Researcher: The target is a PTS EIIA type-2 domain-containing protein from Bacillota: MVHNSKISDFISTDNIIVGMNAVSREDAIKQLSNILQKNGVVNDAEAFNQDVLAREKQSTTGIGNNIAIPHGKSASVTIPSFIFAKNNSLLEWDSLDGSQVDIIFLMAIQEKDERNEHLEMLANISSRLMDDQFVENIKKENDPQRLLKIFTKN

The starting design is a 90-residue minibinder: MDEEEIKKRKMLRERLMKILVDDVVDEFVEEVKKKGLSEEEQKKIYEKYENKLYELVYYIFSDNDIPVDEEILFFLSIKLYFLVKKILNQ

Here is the predicted structure of the unmutated complex.
């Protein structure tokens, strides 16, 4: 069932970063990986960073509309989670619509995933991103507590 | 909904489905790599992930009040099959 890995189950203000100053896609993923280690989600930020970059090299996760959903299945992940970030500048991401990215959903996925939790989390995020009102709300909002409410409404 | 909004939603949907299929392929490949599985065992694992892909697509479409398009499901199934075959033949 697809209902057990909703983004509302994994979000707190510790996973909501506004005003990030990354200078590239690779820099953004590196900075967010370091934050995930600091938050206890991953136990080796560099290993996780490399796992996300390896997945990104297979095909871009820049879906367009200034949004990317980078992710990595990694032995370094201790708790499945995601981190939401708004970058201050637009980043090149090789996005499928040619747009640059300043909104990032980085998913941390455990290597042992017997229930396919990463596919369910990806589907949940994808479902939310198809909702124009949700996308408009996250683009406009810069307060982490109000962003948390937007994420947990559903 | 005007014509431009319909096109924009369709293109976003297609981009999200592409990422979903890519990740389903990765899960399949990882599961079959663990041991020397027979062709019959690989087929069962493939059918598991094909069914999982359909389940996820139904969830996404239903959650957004979009009717399931059998043409899209068929296209995704064909794409999954060819991607899996390409990887397994490497």

Where does it sit?

Modeller: Its first two helices lie against the target helix running from His118 to Met130. Binder Leu16 and Ile19 also reach a nonpolar patch around target Ile63 and Ile69, while acidic binder residues face target Arg55, His71 and Lys73. All structures and outcomes here are computed, not measured, with each effect drawn from a comparison of predicted interfaces. Each round mutates the template, meaning the best design so far.

Researcher: What does K52F do, in the binder's second helix?

Modeller: It brings a large predicted loss. Lys52 forms a salt bridge with target Glu120. Phenylalanine rests against target Asn116 and Leu119 instead, which apparently cannot make up for the charge pair.

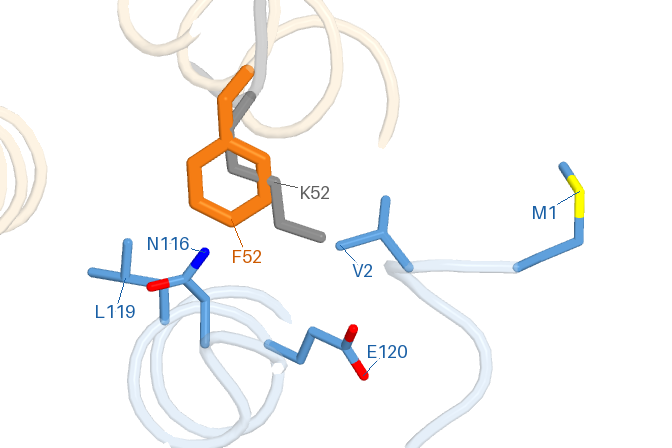
K52F near target Asn116, Leu119 and Glu120, with the old side chain gray, the new one orange and target residues blue. Here and below, any dashes link polar atoms that lie close in one sampled model; the discussion ignores those that don't recur across predictions.

Researcher: And R9K, in the first helix?

Modeller: That outperforms the template in silico and replaces it. Arg9 only grazes target Met130 and Asp132, whereas lysine hydrogen-bonds to the Met130 backbone and forms a salt bridge with Asp132. The charge is unchanged, so the compact amino group probably fits better.

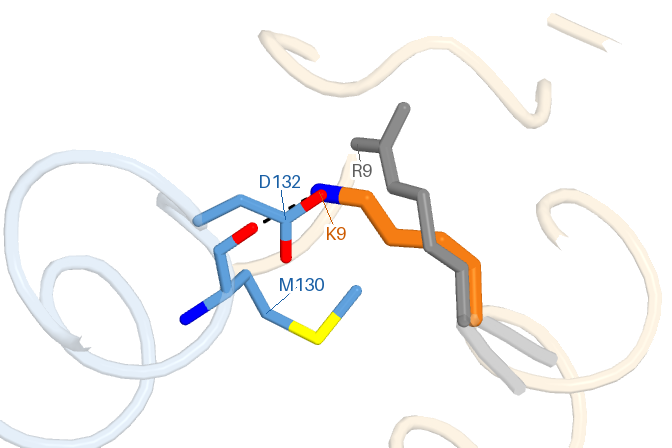
R9K beside target Met130 and Asp132.

Researcher: How about I60L, in the second helix?

Modeller: It underperforms badly in silico. Ile60 sits against target Ala123 and Ser126, while leucine shifts to Ser126 and Ser127, and binder Lys9 loses its salt bridge. Branching farther from the backbone may fit this helix surface less well.

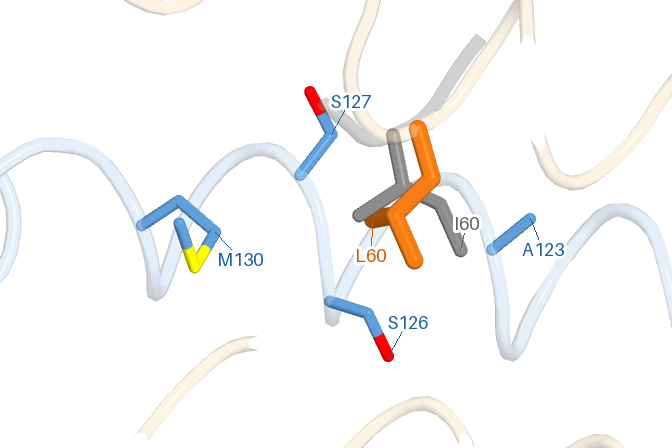
I60L with target Ala123, Ser126 and Ser127.

Researcher: What about L56I, one turn earlier?

Modeller: The predicted loss is large. Leu56 spans target Leu119 and Ala123, but isoleucine reaches only Leu119. Binder Ile19 and Asp23 also lose touch with target Leu122, suggesting that a local change of shape unsettles the neighbouring helix.

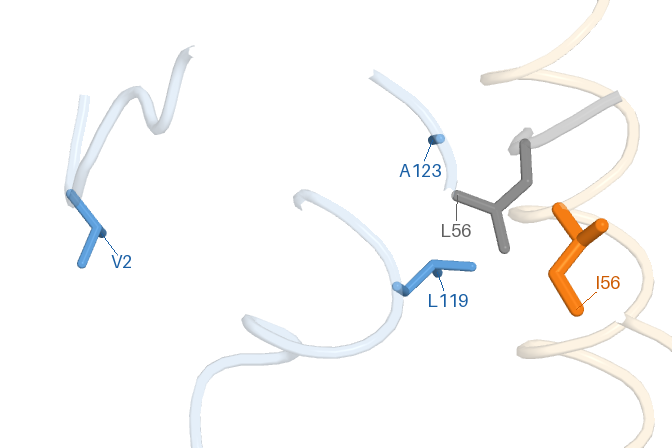
L56I with target Val2, Leu119 and Ala123.

Researcher: What happens with N64E, in the loop after that helix?

Modeller: It comes out level in silico, so the template stays. Asn64 touches target Met130, while glutamate finds no lasting partner. Binder Lys9's salt bridge and Leu56's contact with target Ala123 also go, so neither seems indispensable.

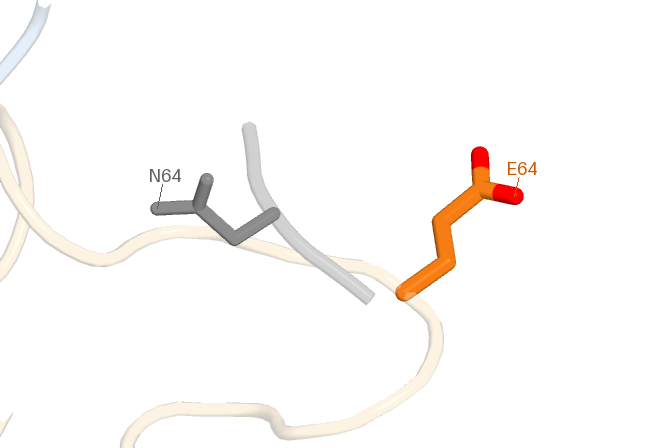
N64E with the old binder laid onto the new pose and no target residue near enough to draw.

Researcher: And K9S/Y59F together?

Modeller: The pair underperforms in silico. Serine gives up Lys9's bonds to target Met130 and Asp132. Phenylalanine keeps Tyr59's contacts with target Val2 and Ala123 but, lacking the hydroxyl, cannot hydrogen-bond to Asn124. Either could be responsible.

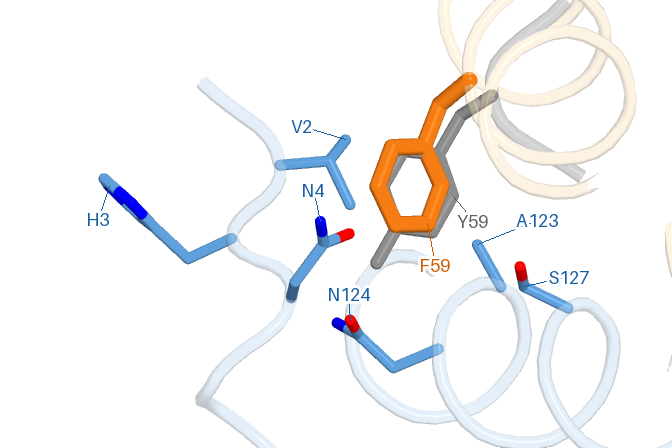
Y59F with target Val2, Ala123 and Asn124.

Researcher: What does D23Y do, midway along the first helix?

Modeller: It gives a steep predicted loss. Asp23 forms a salt bridge with target Arg55 and hydrogen-bonds to His71 and His118. Tyrosine keeps the His118 bond and adds contacts with target Ile109 and Leu119, but loses the Arg55 and His71 bonds. This pocket seems to prefer a small acid to a bulky ring.

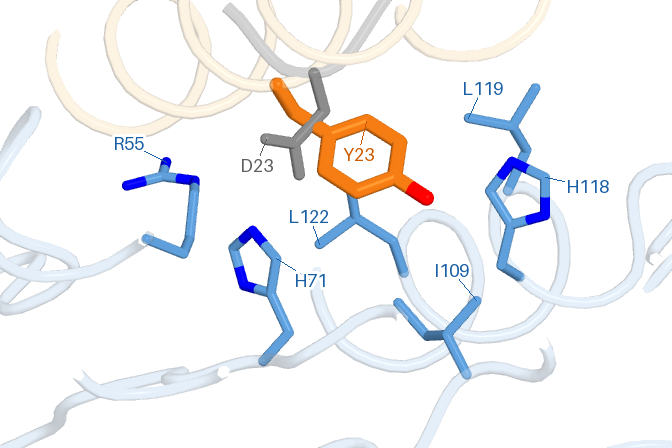
D23Y among target Arg55, His71, Ile109 and His118.

Researcher: How does Y49F fare, in the second helix?

Modeller: It falls far behind in silico. Tyr49 only brushes target Asn116 and Leu119, and phenylalanine just skims Asn116. The hydroxyl does bond to Asn116 in the starting design, but the template's faint contacts don't explain so large an effect.

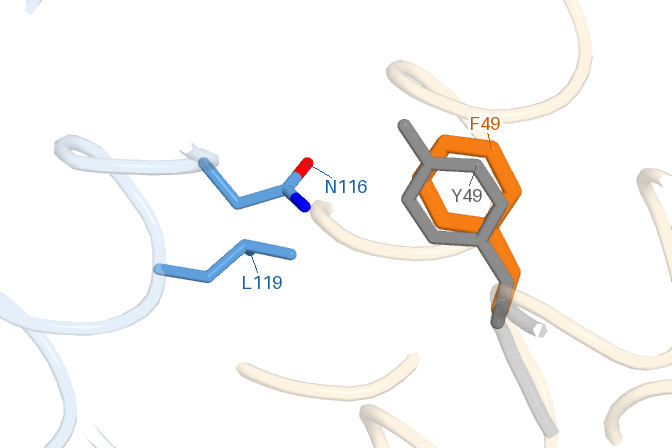
Y49F near target Asn116 and Leu119.

Researcher: What about I60L/N64H?

Modeller: That is a predicted loss. Leu60 again trades target Ala123 for Ser127. His64 keeps asparagine's contact with target Met130, touches Asp131 and hydrogen-bonds to the Ser127 backbone. The setback is milder than with I60L alone, so histidine may partly compensate.

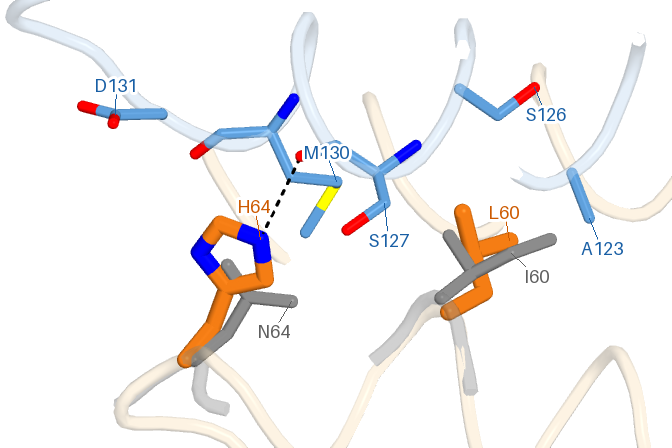
I60L/N64H with target Ala123, Ser127, Met130 and Asp131.

Researcher: And L56A/Y59F?

Modeller: It underperforms by a wide margin in silico. Ala56 touches target Leu119 but no longer Ala123. Phe59 loses tyrosine's Val2 contact and Asn124 bond, lying against target Glu120 and Ala123. Both mutations trim side chains facing the target helix, and their effects can't be separated.

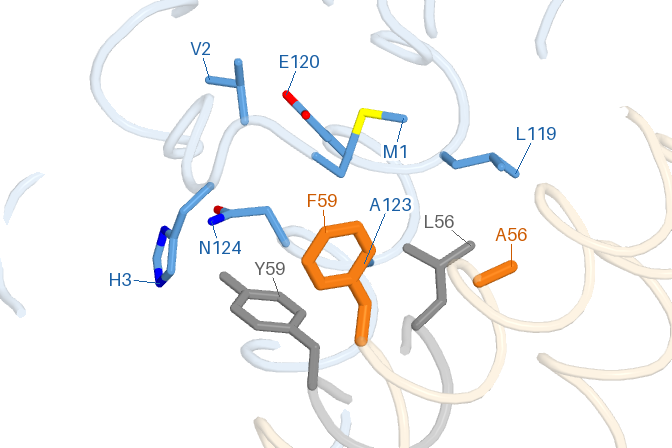
L56A/Y59F with target Leu119, Glu120, Ala123 and Asn124.

Researcher: What does L56M do?

Modeller: Methionine produces a large predicted loss. It keeps leucine's contact with target Leu119 but misses Ala123, and binder Asp23 loses its bond to target His118. Being nonpolar and similar in size seems insufficient here.

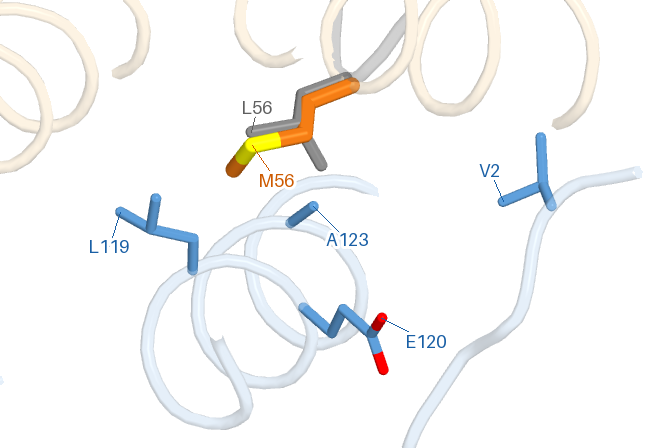
L56M with target Leu119, Glu120 and Ala123.

Researcher: How about L12V/E27L, both in the first helix?

Modeller: There is no appreciable predicted change, and the template stays. Position 12 swaps target Met130 for Ile63. Leu27 keeps glutamate's contact with target Leu119 but gives up the Lys73 salt bridge and His118 hydrogen bond. It also removes a negative charge near target Asp113, which may offset those losses.

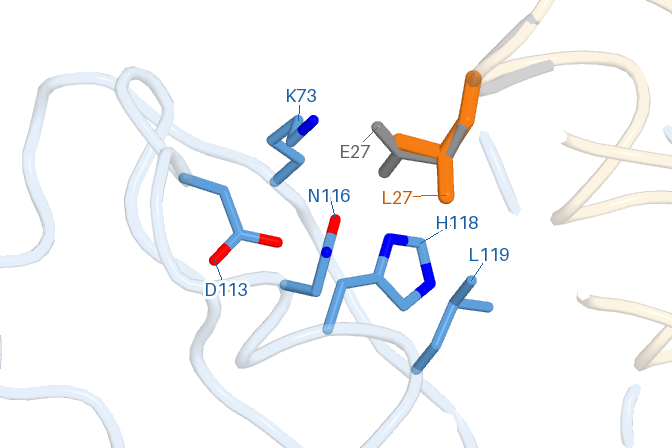
E27L with target Lys73, Asp113, His118 and Leu119.

Researcher: And E55V/L56F, in the second helix?

Modeller: The predicted loss is heavy. Glu55 only grazes target Met1 and Val2, and valine makes no persistent contact. Phe56 touches target Leu119 without Ala123, and binder Ile19 leaves target Leu122. Given the single mutations at 56, I suspect phenylalanine, though it isn't isolated.

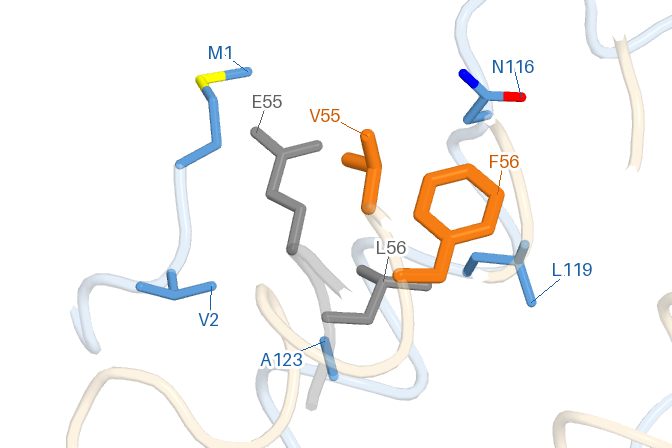
E55V/L56F with target Met1, Val2, Leu119 and Ala123.

Researcher: What happens with E27Y/I60L?

Modeller: It underperforms in silico. Tyr27 keeps the hydrogen bond to target His118 and lies against Lys73, ending both that salt bridge and the repulsion with Asp113. Leu60 now retains target Ala123 and adds Ser127, so losing Ala123 cannot explain every setback involving I60L. The drop is smaller than with I60L alone, so tyrosine may help.

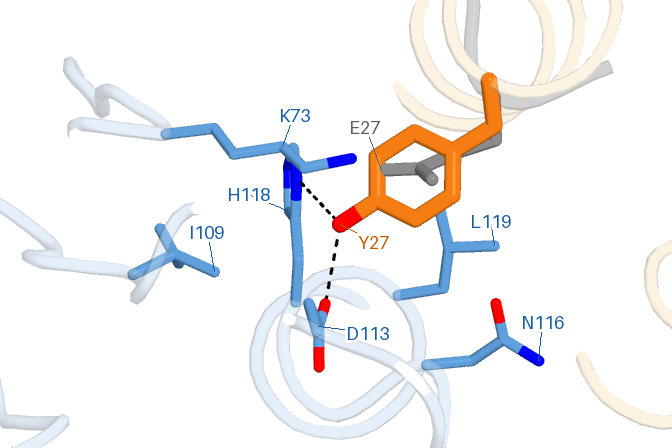
E27Y with target Lys73, Asp113, His118 and Leu119.

Researcher: How does D26N/N64H fare?

Modeller: It yields a predicted gain and becomes the template. In the first helix, Asn26 hydrogen-bonds to target Gln58 as aspartate does, without the charge. His64 touches target Met130 as asparagine does, and binder Leu56 loses target Ala123. These contacts don't explain the gain, and neither mutation can take sole credit.

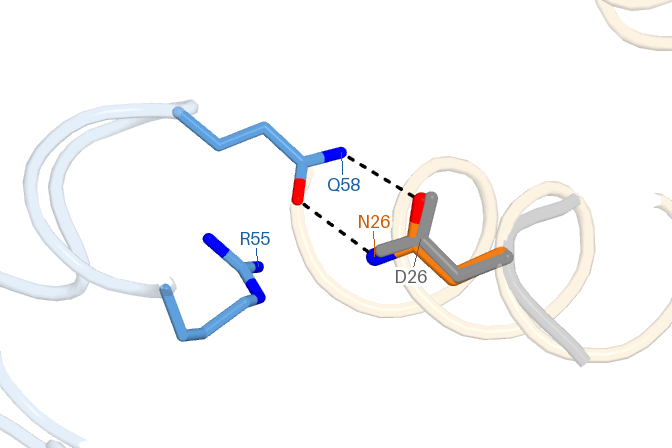
D26N near target Arg55 and Gln58.

Researcher: And K8R/D22V, in the first helix?

Modeller: It roughly matches the template in silico and isn't kept. Lys8 has no regular partner, whereas arginine forms a salt bridge with target Asp132. Val22 exchanges aspartate's hydrogen bond to target Ser59 for contacts with Arg55 and Gln58, and binder Ile19 slips off target Leu122. Gains and losses may cancel.

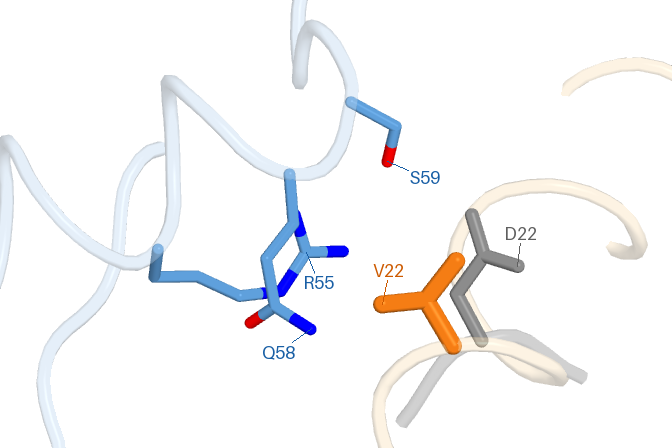
D22V with target Arg55, Gln58 and Ser59.

Researcher: Which design is best overall?

Modeller: The one carrying R9K/D26N/N64H, which outperforms the start in silico and has a confidently predicted interface: MDEEEIKKKKMLRERLMKILVDDVVNEFVEEVKKKGLSEEEQKKIYEKYENKLYELVYYIFSDHDIPVDEEILFFLSIKLYFLVKKILNQ

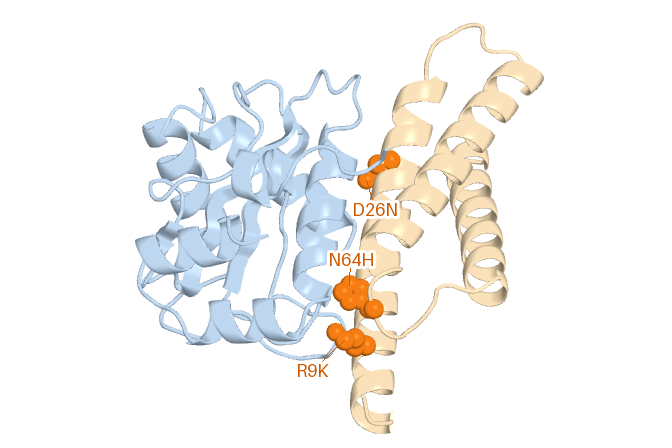
The final complex, with the target pale blue, the binder pale orange and side chains differing from the start as orange spheres.

Researcher: So what does this target want from a binder?

Modeller: The predictions favor a closely fitted nonpolar centre with polar partners around it. Binder Leu16, Ile19 and Val24 cover target Ile63, Ile69, Leu119 and Leu122, though none is varied here. Against the target helix, the preference is for leucine at 56 and isoleucine at 60, where even conservative swaps bring predicted losses.

Among the polar contacts, they favor a small acid at binder position 23 for target Arg55, His71 and His118, lysine at 52 for target Glu120, and lysine over arginine at 9 for target Met130 and Asp132. Tyrosine is preferred at 49 and, less certainly, at 59. Asn26 and His64 are supported as a pair, while positions 8, 12, 22 and 27 look more tolerant, judging only from paired mutations. The predictions argue against replacing the charges at 23 and 52 with aromatic rings, reshaping 56 or 60, or removing the hydroxyl at 49.